Engineer: The target is the SurA N-terminal domain-containing protein from Bacteroides.

Target sequence: MKYLIFLYFFFLCSCSNRDKSIVAEVNGYEISASELSRLTTQETFDLLNTAYEIKLKALDDLIKHKLIEQEAAAVGKTFNVFLDDYVKEMINGKEDSLLMMFGSVDERVLHSRERLSKVSSGSIEGNISLRNDIRAAVIQHLADSLYNKADIKRYP

Starting binder sequence: NFKDLKNEEDLKYYYREIKQSFREVKSGSQSIDEIRDRIEILEQILENLSEILPEVAGDIKKSIKTRLMIKVAQELVEYLKFKLRFMQSN

In silico complex, binder last:
């Protein structure tokens, strides 16, 4: 029975050695996890981490999209109709007021205002780019408000 | 030889541009026009990386890095397009 005890210990050692574990075998040649990891550089790890962080940011934005969908559904509207109506209500005669408010806290509007202050043309009504940035800031403010109130559970 | 040196220089440049693009995403401070401009830059980088990929196939490390650069740039483009649609009504 000494033979069975040696085999038993041998299997346990193989299963527990993660850093030196074998990930593949080719005609009897064993490729370890360490050998594989030497093909990766710091840039490779940075790129993998970046891909993961993009997913996390996309998840947050998708959550915000779903929250707005839920608000729209509560009043019998589609996402796009709800947002169009919401933005029109928020902007109706208040564009200068919103520009002041969001320009102090929203970098998109601040960047647009800084660009426009350097050009000789004209009003907010005449600048499509600035109107689009105000719209985006209004939508983002709504999304952030719903996000902060929501009961959100994330699973790994 | 000369093409190998150019490809290596180009890969370093595109890697830095991809990192810069992600830093801009993390800041959350891009205007709509800046997002559109970044999408165009990244799509050009993707086209150029697709041309480089077969030329570095003989170098395992460069091939892995180039494939990951393509994947990250594609994911950035898709995220930025989603962000534009989210912030703009159709």

Analyst: All structures and binding outcomes here are a model's predictions, not measurements.

Engineer: What does S29D do, in the loop after the binder's first helix?

Analyst: Predicted binding stays about the same. Like serine, aspartate rests against the target's Glu107 and makes a backbone hydrogen bond to His111. It puts a negative charge near Glu107, which a new salt bridge from binder Asp33 to target Arg115 may offset. The starting design stays.

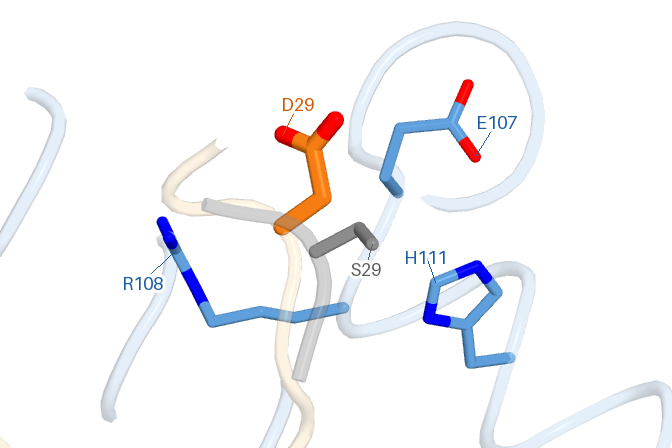
S29D, with the old side chain in gray, the new one in orange, and target Glu107, Arg108 and His111 in blue. Here and below, any dashes link polar atoms that lie close in one sampled model; the description keeps to bonds found in a majority of the models.

Engineer: What about Y79V, in the third helix?

Analyst: The model finds it about as likely to bind. Tyrosine lies against the target's Lys57, Ala58 and Asp61 and hydrogen-bonds to Asp61, while the shorter valine only grazes that surface. A few contacts elsewhere go too, so the contacts don't explain the tolerance. Tyrosine stays.

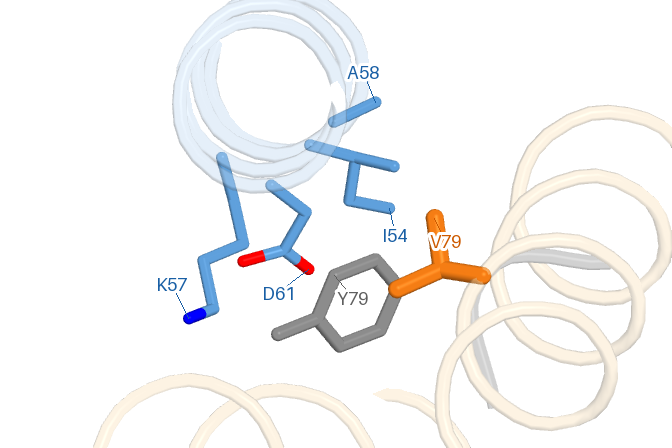
Y79V beside target Ile54, Lys57, Ala58 and Asp61.

Engineer: And S29Y and S31A in the loop, with F86Q in the third helix?

Analyst: That variant is predicted to bind worse and is dropped. Binder Phe86 nestles against the target's His65, Ile68 and Phe79, whereas glutamine only brushes Asp61. Binder Tyr29 keeps contact with target Glu107 but loses the backbone bond to His111, and position 31 makes little contact either way. Hydrogen bonds from binder Ile32 and Asp33 also disappear. Removing a ring from a largely hydrophobic patch is a plausible cause, but no change is isolated.

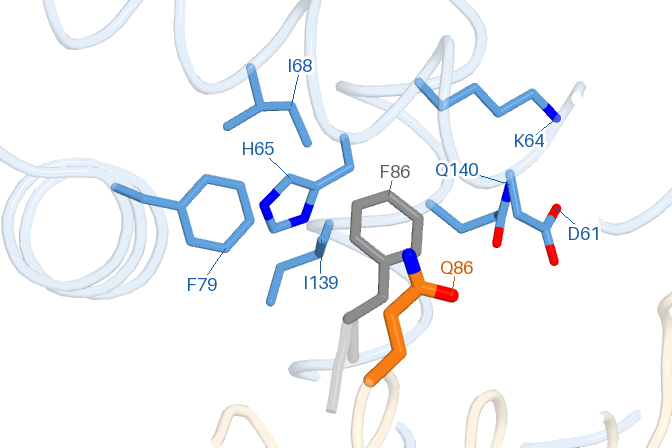
F86Q with target Asp61, His65, Ile68 and Phe79.

Engineer: How does S89G fare, near the binder's C-terminus?

Analyst: It is predicted to bind more tightly and becomes the best design so far. Serine hydrogen-bonds to the target's Asp84 and Arg135; glycine gives up both bonds and just skims Phe79, Asn80, Leu83, Arg135 and Ile139. Meanwhile, binder Lys83 gains a salt bridge with target Asp61. Glycine's flexibility may let the end of the helix settle more favorably.

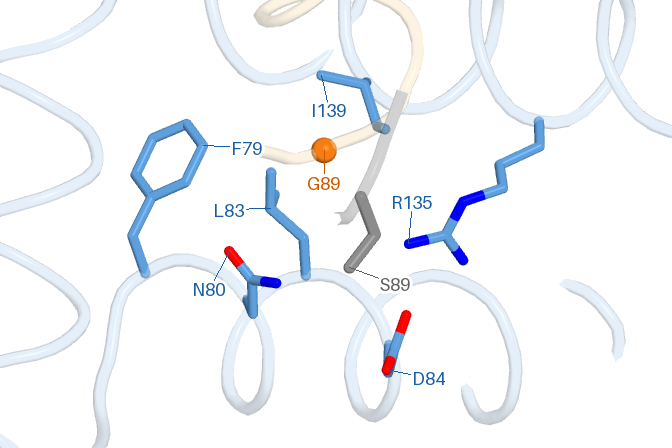
S89G near target Phe79, Leu83, Asp84 and Arg135.

Engineer: Suppose that design takes V25L in the first helix, S29T in the loop and E75Q in the third helix.

Analyst: The prediction hardly moves, and none is kept. Binder Leu25 touches target Lys57 less than valine does, and binder Thr29 lacks the backbone bond to target His111. Binder Gln75 reaches target Ala51 as well as Ile54, so small gains and losses may cancel.

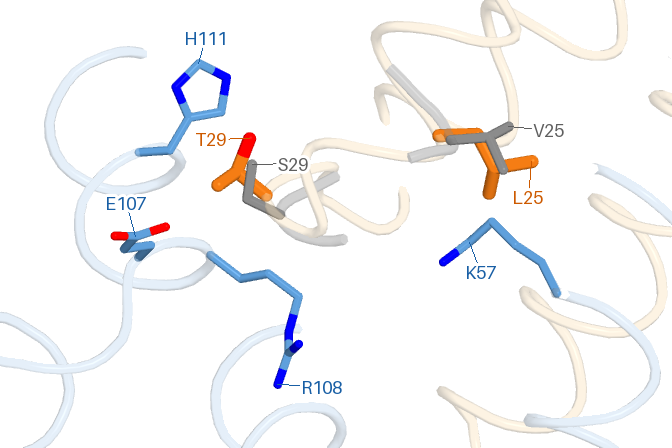
S29T and V25L with target Lys57, Glu107, Arg108 and His111.

Engineer: What happens with F86M alone?

Analyst: It is far less likely to bind, by the model, so phenylalanine stays. In the best design so far, the ring sits among the target's Lys64, His65, Ile68, Phe79 and Ile139. Methionine keeps only His65, and the binder's Tyr79 and Phe82 lose some packing too. Hydrophobicity alone seems insufficient: a thin, flexible chain probably cannot fill the space as the ring does.

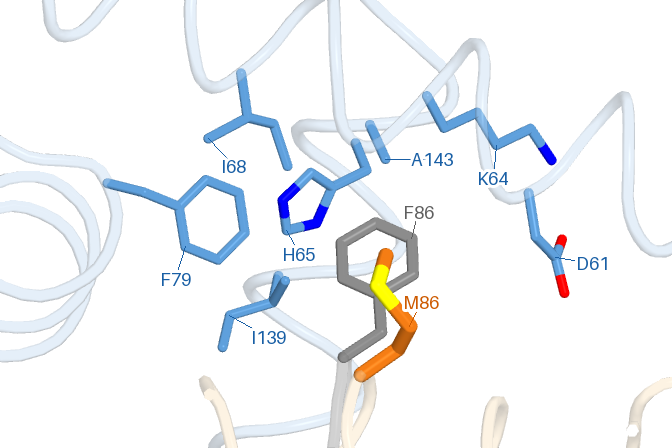
F86M among target Lys64, His65, Ile68, Phe79 and Ile139.

Engineer: And S29T by itself?

Analyst: It is predicted to bind about equally well and isn't carried forward. Threonine keeps serine's contact with target Glu107 and the backbone bond to His111, as suits a similar small, polar residue. It adds packing against His111, while binder Asp37 loses its salt bridge with target Arg115.

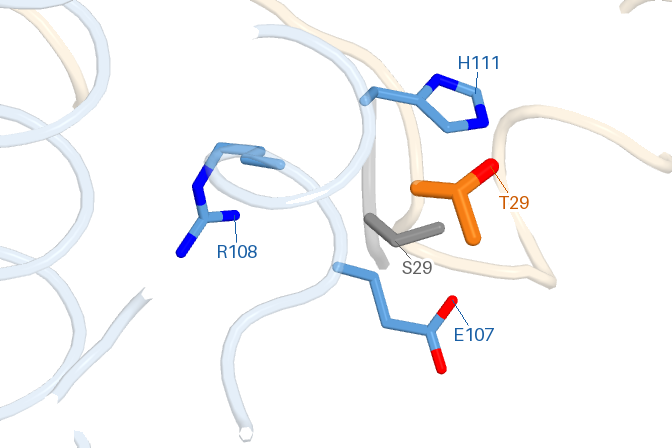
S29T beside target Glu107, Arg108 and His111.

Engineer: What does F22M do in the first helix?

Analyst: Predicted binding is essentially unchanged, and phenylalanine remains. Both side chains cover the target's Thr50, Glu53 and Ile54, which suggests this surface doesn't require an aromatic ring.

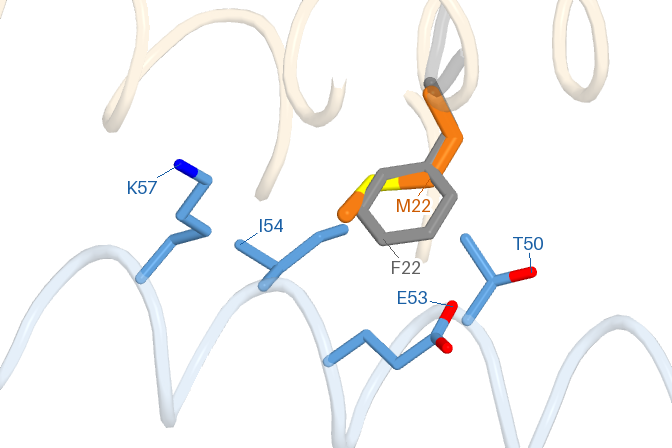
F22M with target Thr50, Glu53 and Ile54.

Engineer: How about F22H and S29T together with M87L, late in the third helix?

Analyst: This variant is predicted to bind better, and all three changes enter the best design so far. Binder His22 preserves the packing against target Thr50, Glu53 and Ile54 and adds a hydrogen bond to Glu53, so a polar ring seems to suit this mixed surface. Binder Leu87 keeps methionine's contact with target Ala136 and also reaches Arg108. Binder Thr29 loses the backbone bond to target His111, but its neighbor Gln30 gains one to target Arg108. No single change can take the credit.

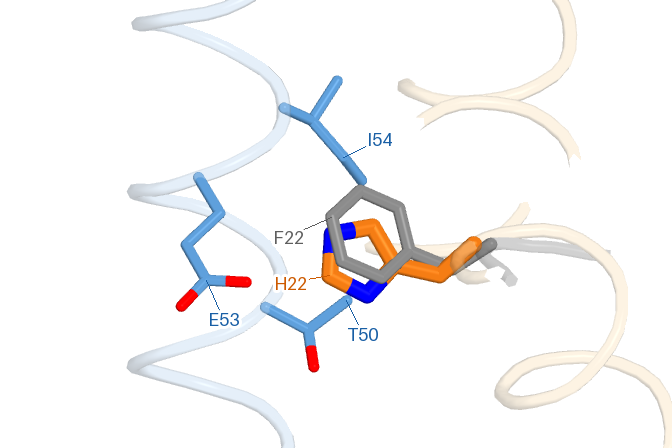
F22H facing target Thr50, Glu53 and Ile54.

Engineer: From there, what does R67L do in the third helix?

Analyst: The model sees no real difference in binding. Neither side chain has a consistent contact with the target, which probably explains why removing the charge matters little. Arginine stays.

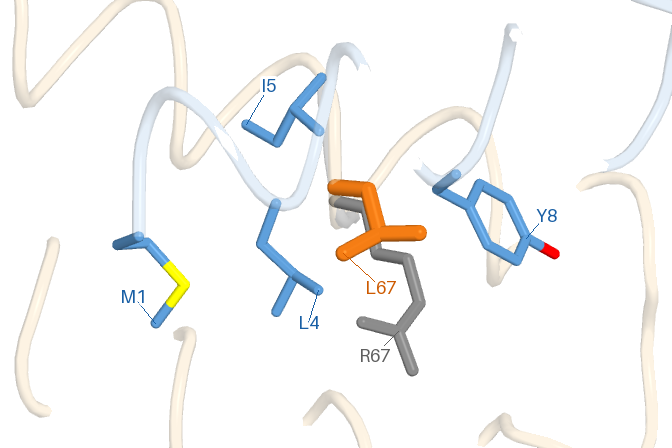
R67L shown with target Met1, Leu4, Ile5 and Tyr8.

Engineer: And Y15F and K19L in the first helix, plus E75D in the third?

Analyst: Together they leave predicted binding level and are set aside. Binder Phe15 meets target Glu43 and Leu47 as tyrosine does. Binder position 19 trades a glancing touch of target Asp46 for one of Thr50. Binder Asp75 rests against target Ile54, which glutamate only grazes, while binder Ile32 loses contact with target Asn132.

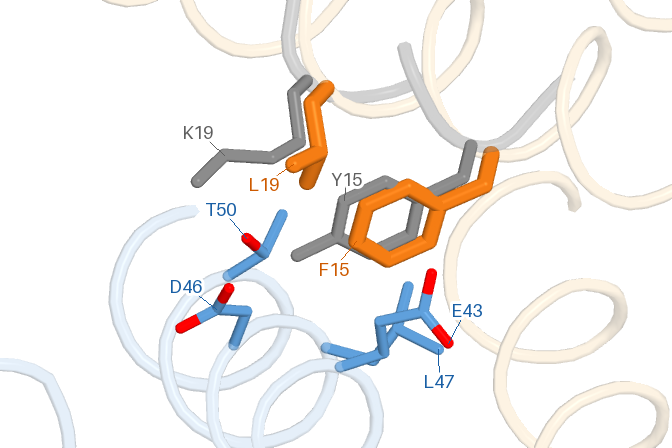
Y15F and K19L near target Glu43, Asp46, Leu47 and Thr50.

Engineer: What about D33N, in the second helix?

Analyst: It is about as likely to bind, by the model, and aspartate stays. Both residues hydrogen-bond to the target's Ser129, so that bond apparently needs no negative charge.

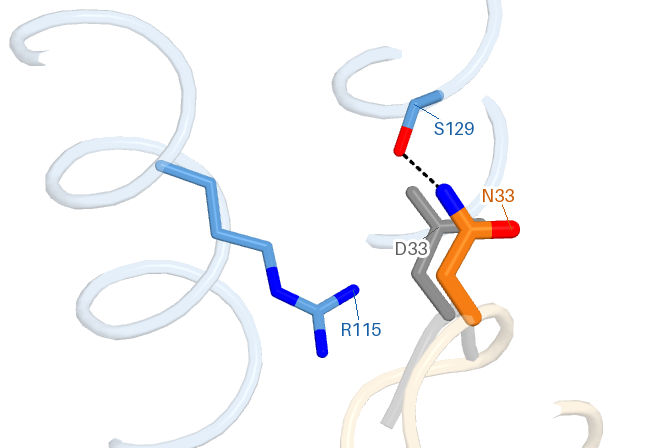
D33N beside target Arg115 and Ser129.

Engineer: How does K19Q do with F82V and F86W in the third helix?

Analyst: The variant is predicted to bind far more weakly and is discarded. Binder Phe82 leans on the target's Asp61 and His65, while valine has no lasting contact. Binder Trp86 retains most of phenylalanine's partners, exchanging target Lys64 for Asp61, and binder Gln19 gains a hydrogen bond to target Thr50. The binder's Gln30 and Leu87 both let go of target Arg108. The missing ring at 82 or the bulkier one at 86 could be responsible; this variant can't separate the changes.

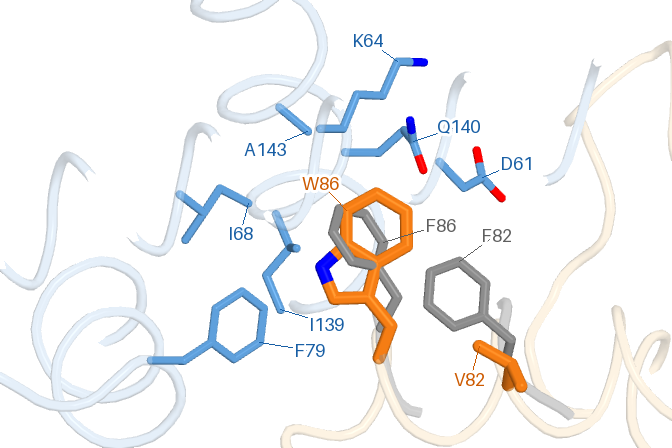
F86W and F82V with target Asp61, Lys64, Ile68, Phe79 and Ile139.

Engineer: What does a ring do at position 33, with D33Y?

Analyst: Binding comes out much the same in the model, so aspartate remains. Tyrosine gives up the hydrogen bond to target Ser129 and lies against Arg115, which loses its salt bridge with binder Asp37. The new packing may roughly repay those losses.

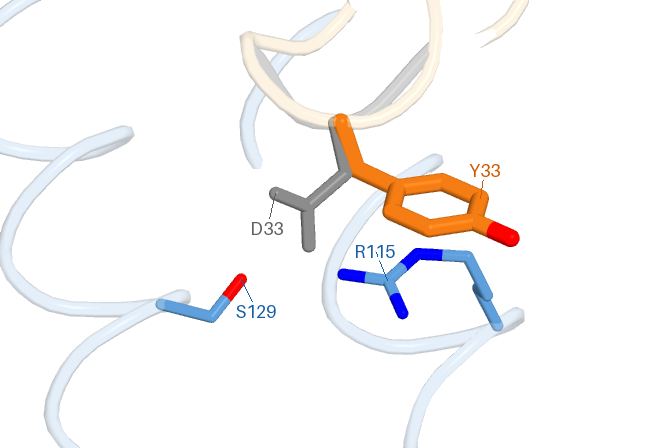
D33Y near target Arg115 and Ser129.

Engineer: And I64M, K65Y and E75R, all along the third helix?

Analyst: They are predicted to bind neither better nor worse as a set, and aren't adopted. Binder position 64 shifts from target Leu39 to Thr44. Binder Tyr65 loses lysine's salt bridge with target Glu43 but lies against both Glu43 and Leu47, perhaps in compensation. Binder Arg75, like glutamate, only skims target Ile54.

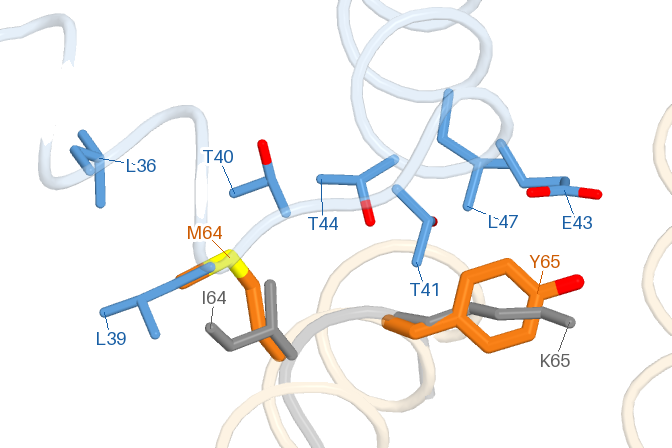
K65Y and I64M with target Leu39, Glu43, Thr44 and Leu47.

Engineer: What about Y15F on its own?

Analyst: Predicted binding holds steady, and tyrosine stays. Either ring rests on the target's Glu43 and Leu47, so the hydroxyl seems to contribute little.

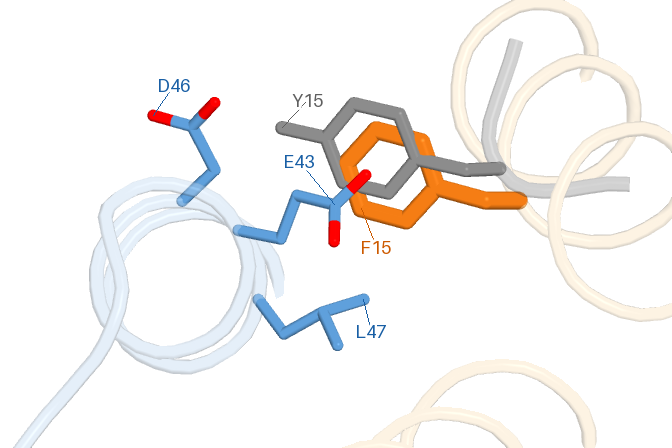
Y15F beside target Glu43, Asp46 and Leu47.

Engineer: How does L87W fare?

Analyst: By the model, it is less likely to bind, and leucine is retained. Tryptophan keeps leucine's contacts with the target's Arg108 and Ala136, adding Ile139, Gln140 and a backbone hydrogen bond to Arg135. However, binder Gln30 loses its backbone bond to target Arg108, and binder Ile32 comes off target Ala136. The large ring may gain its own contacts by displacing the binder's nearby loop.

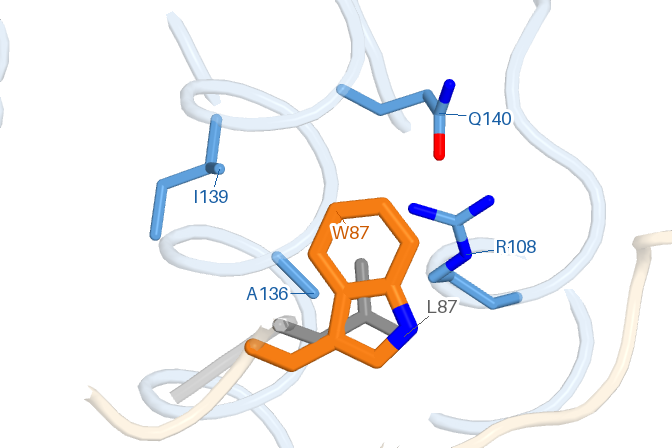
L87W among target Arg108, Ala136, Ile139 and Gln140.

Engineer: And V72E, in the middle of the third helix?

Analyst: It is predicted to bind worse, so valine stays. Valine sits against the target's Leu47 and Thr50. Glutamate keeps both, reaches Ala51 and hydrogen-bonds to its backbone. Even so, burying a carboxyl group on this mostly nonpolar surface probably costs more in lost hydration than the bond returns.

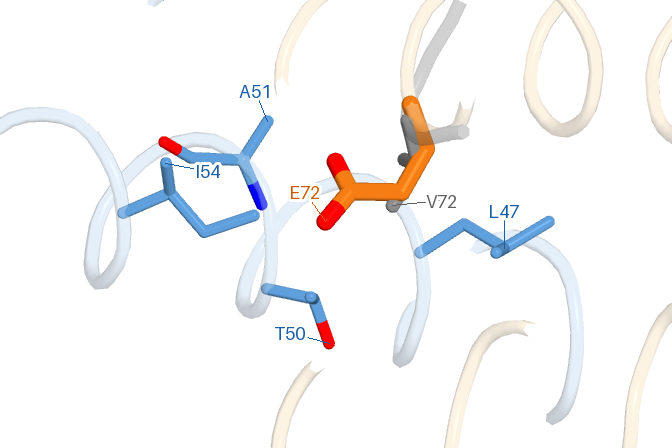
V72E facing target Leu47, Thr50, Ala51 and Ile54.

Engineer: Which design is best overall?

Analyst: The one carrying F22H, S29T, M87L and S89G. It is predicted to bind far better than the starting design, and the model is confident in its interface.

Final sequence: NFKDLKNEEDLKYYYREIKQSHREVKSGTQSIDEIRDRIEILEQILENLSEILPEVAGDIKKSIKTRLMIKVAQELVEYLKFKLRFLQGN

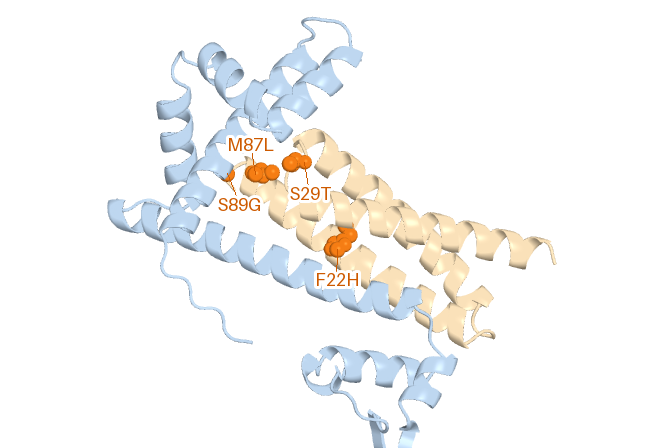
The whole final complex, with the target in pale blue, the binder in pale orange and the side chains that differ from the start as orange spheres.

Engineer: What does this target want from a binder?

Analyst: The predictions favor a long helix with a largely hydrophobic face. The binder's Ile60, Ile64, Leu68, Met69, Val72 and Leu76 cover the target's surface from Leu39 to Ile54, and a small nonpolar residue is preferred to glutamate at 72. The clearest anchor is binder Phe86, set among target His65, Ile68, Phe79 and Ile139. Every variant replacing it is predicted to bind worse, though only methionine appears alone. Nearby on the binder, the predictions favor leucine over tryptophan at 87 and glycine over serine at 89, and keeping Phe82 looks prudent.

Polar contacts border that face: binder His22 and Lys26 pair with target Glu53, binder Lys83 with target Asp61, and the binder's loop backbone with target Arg108. Binder positions 15, 33, 67, 75 and 79 tolerate the changes tried. The predictions argue against losing the ring at 86, putting an acid at 72 or crowding position 87, even when the new side chain makes more contacts of its own.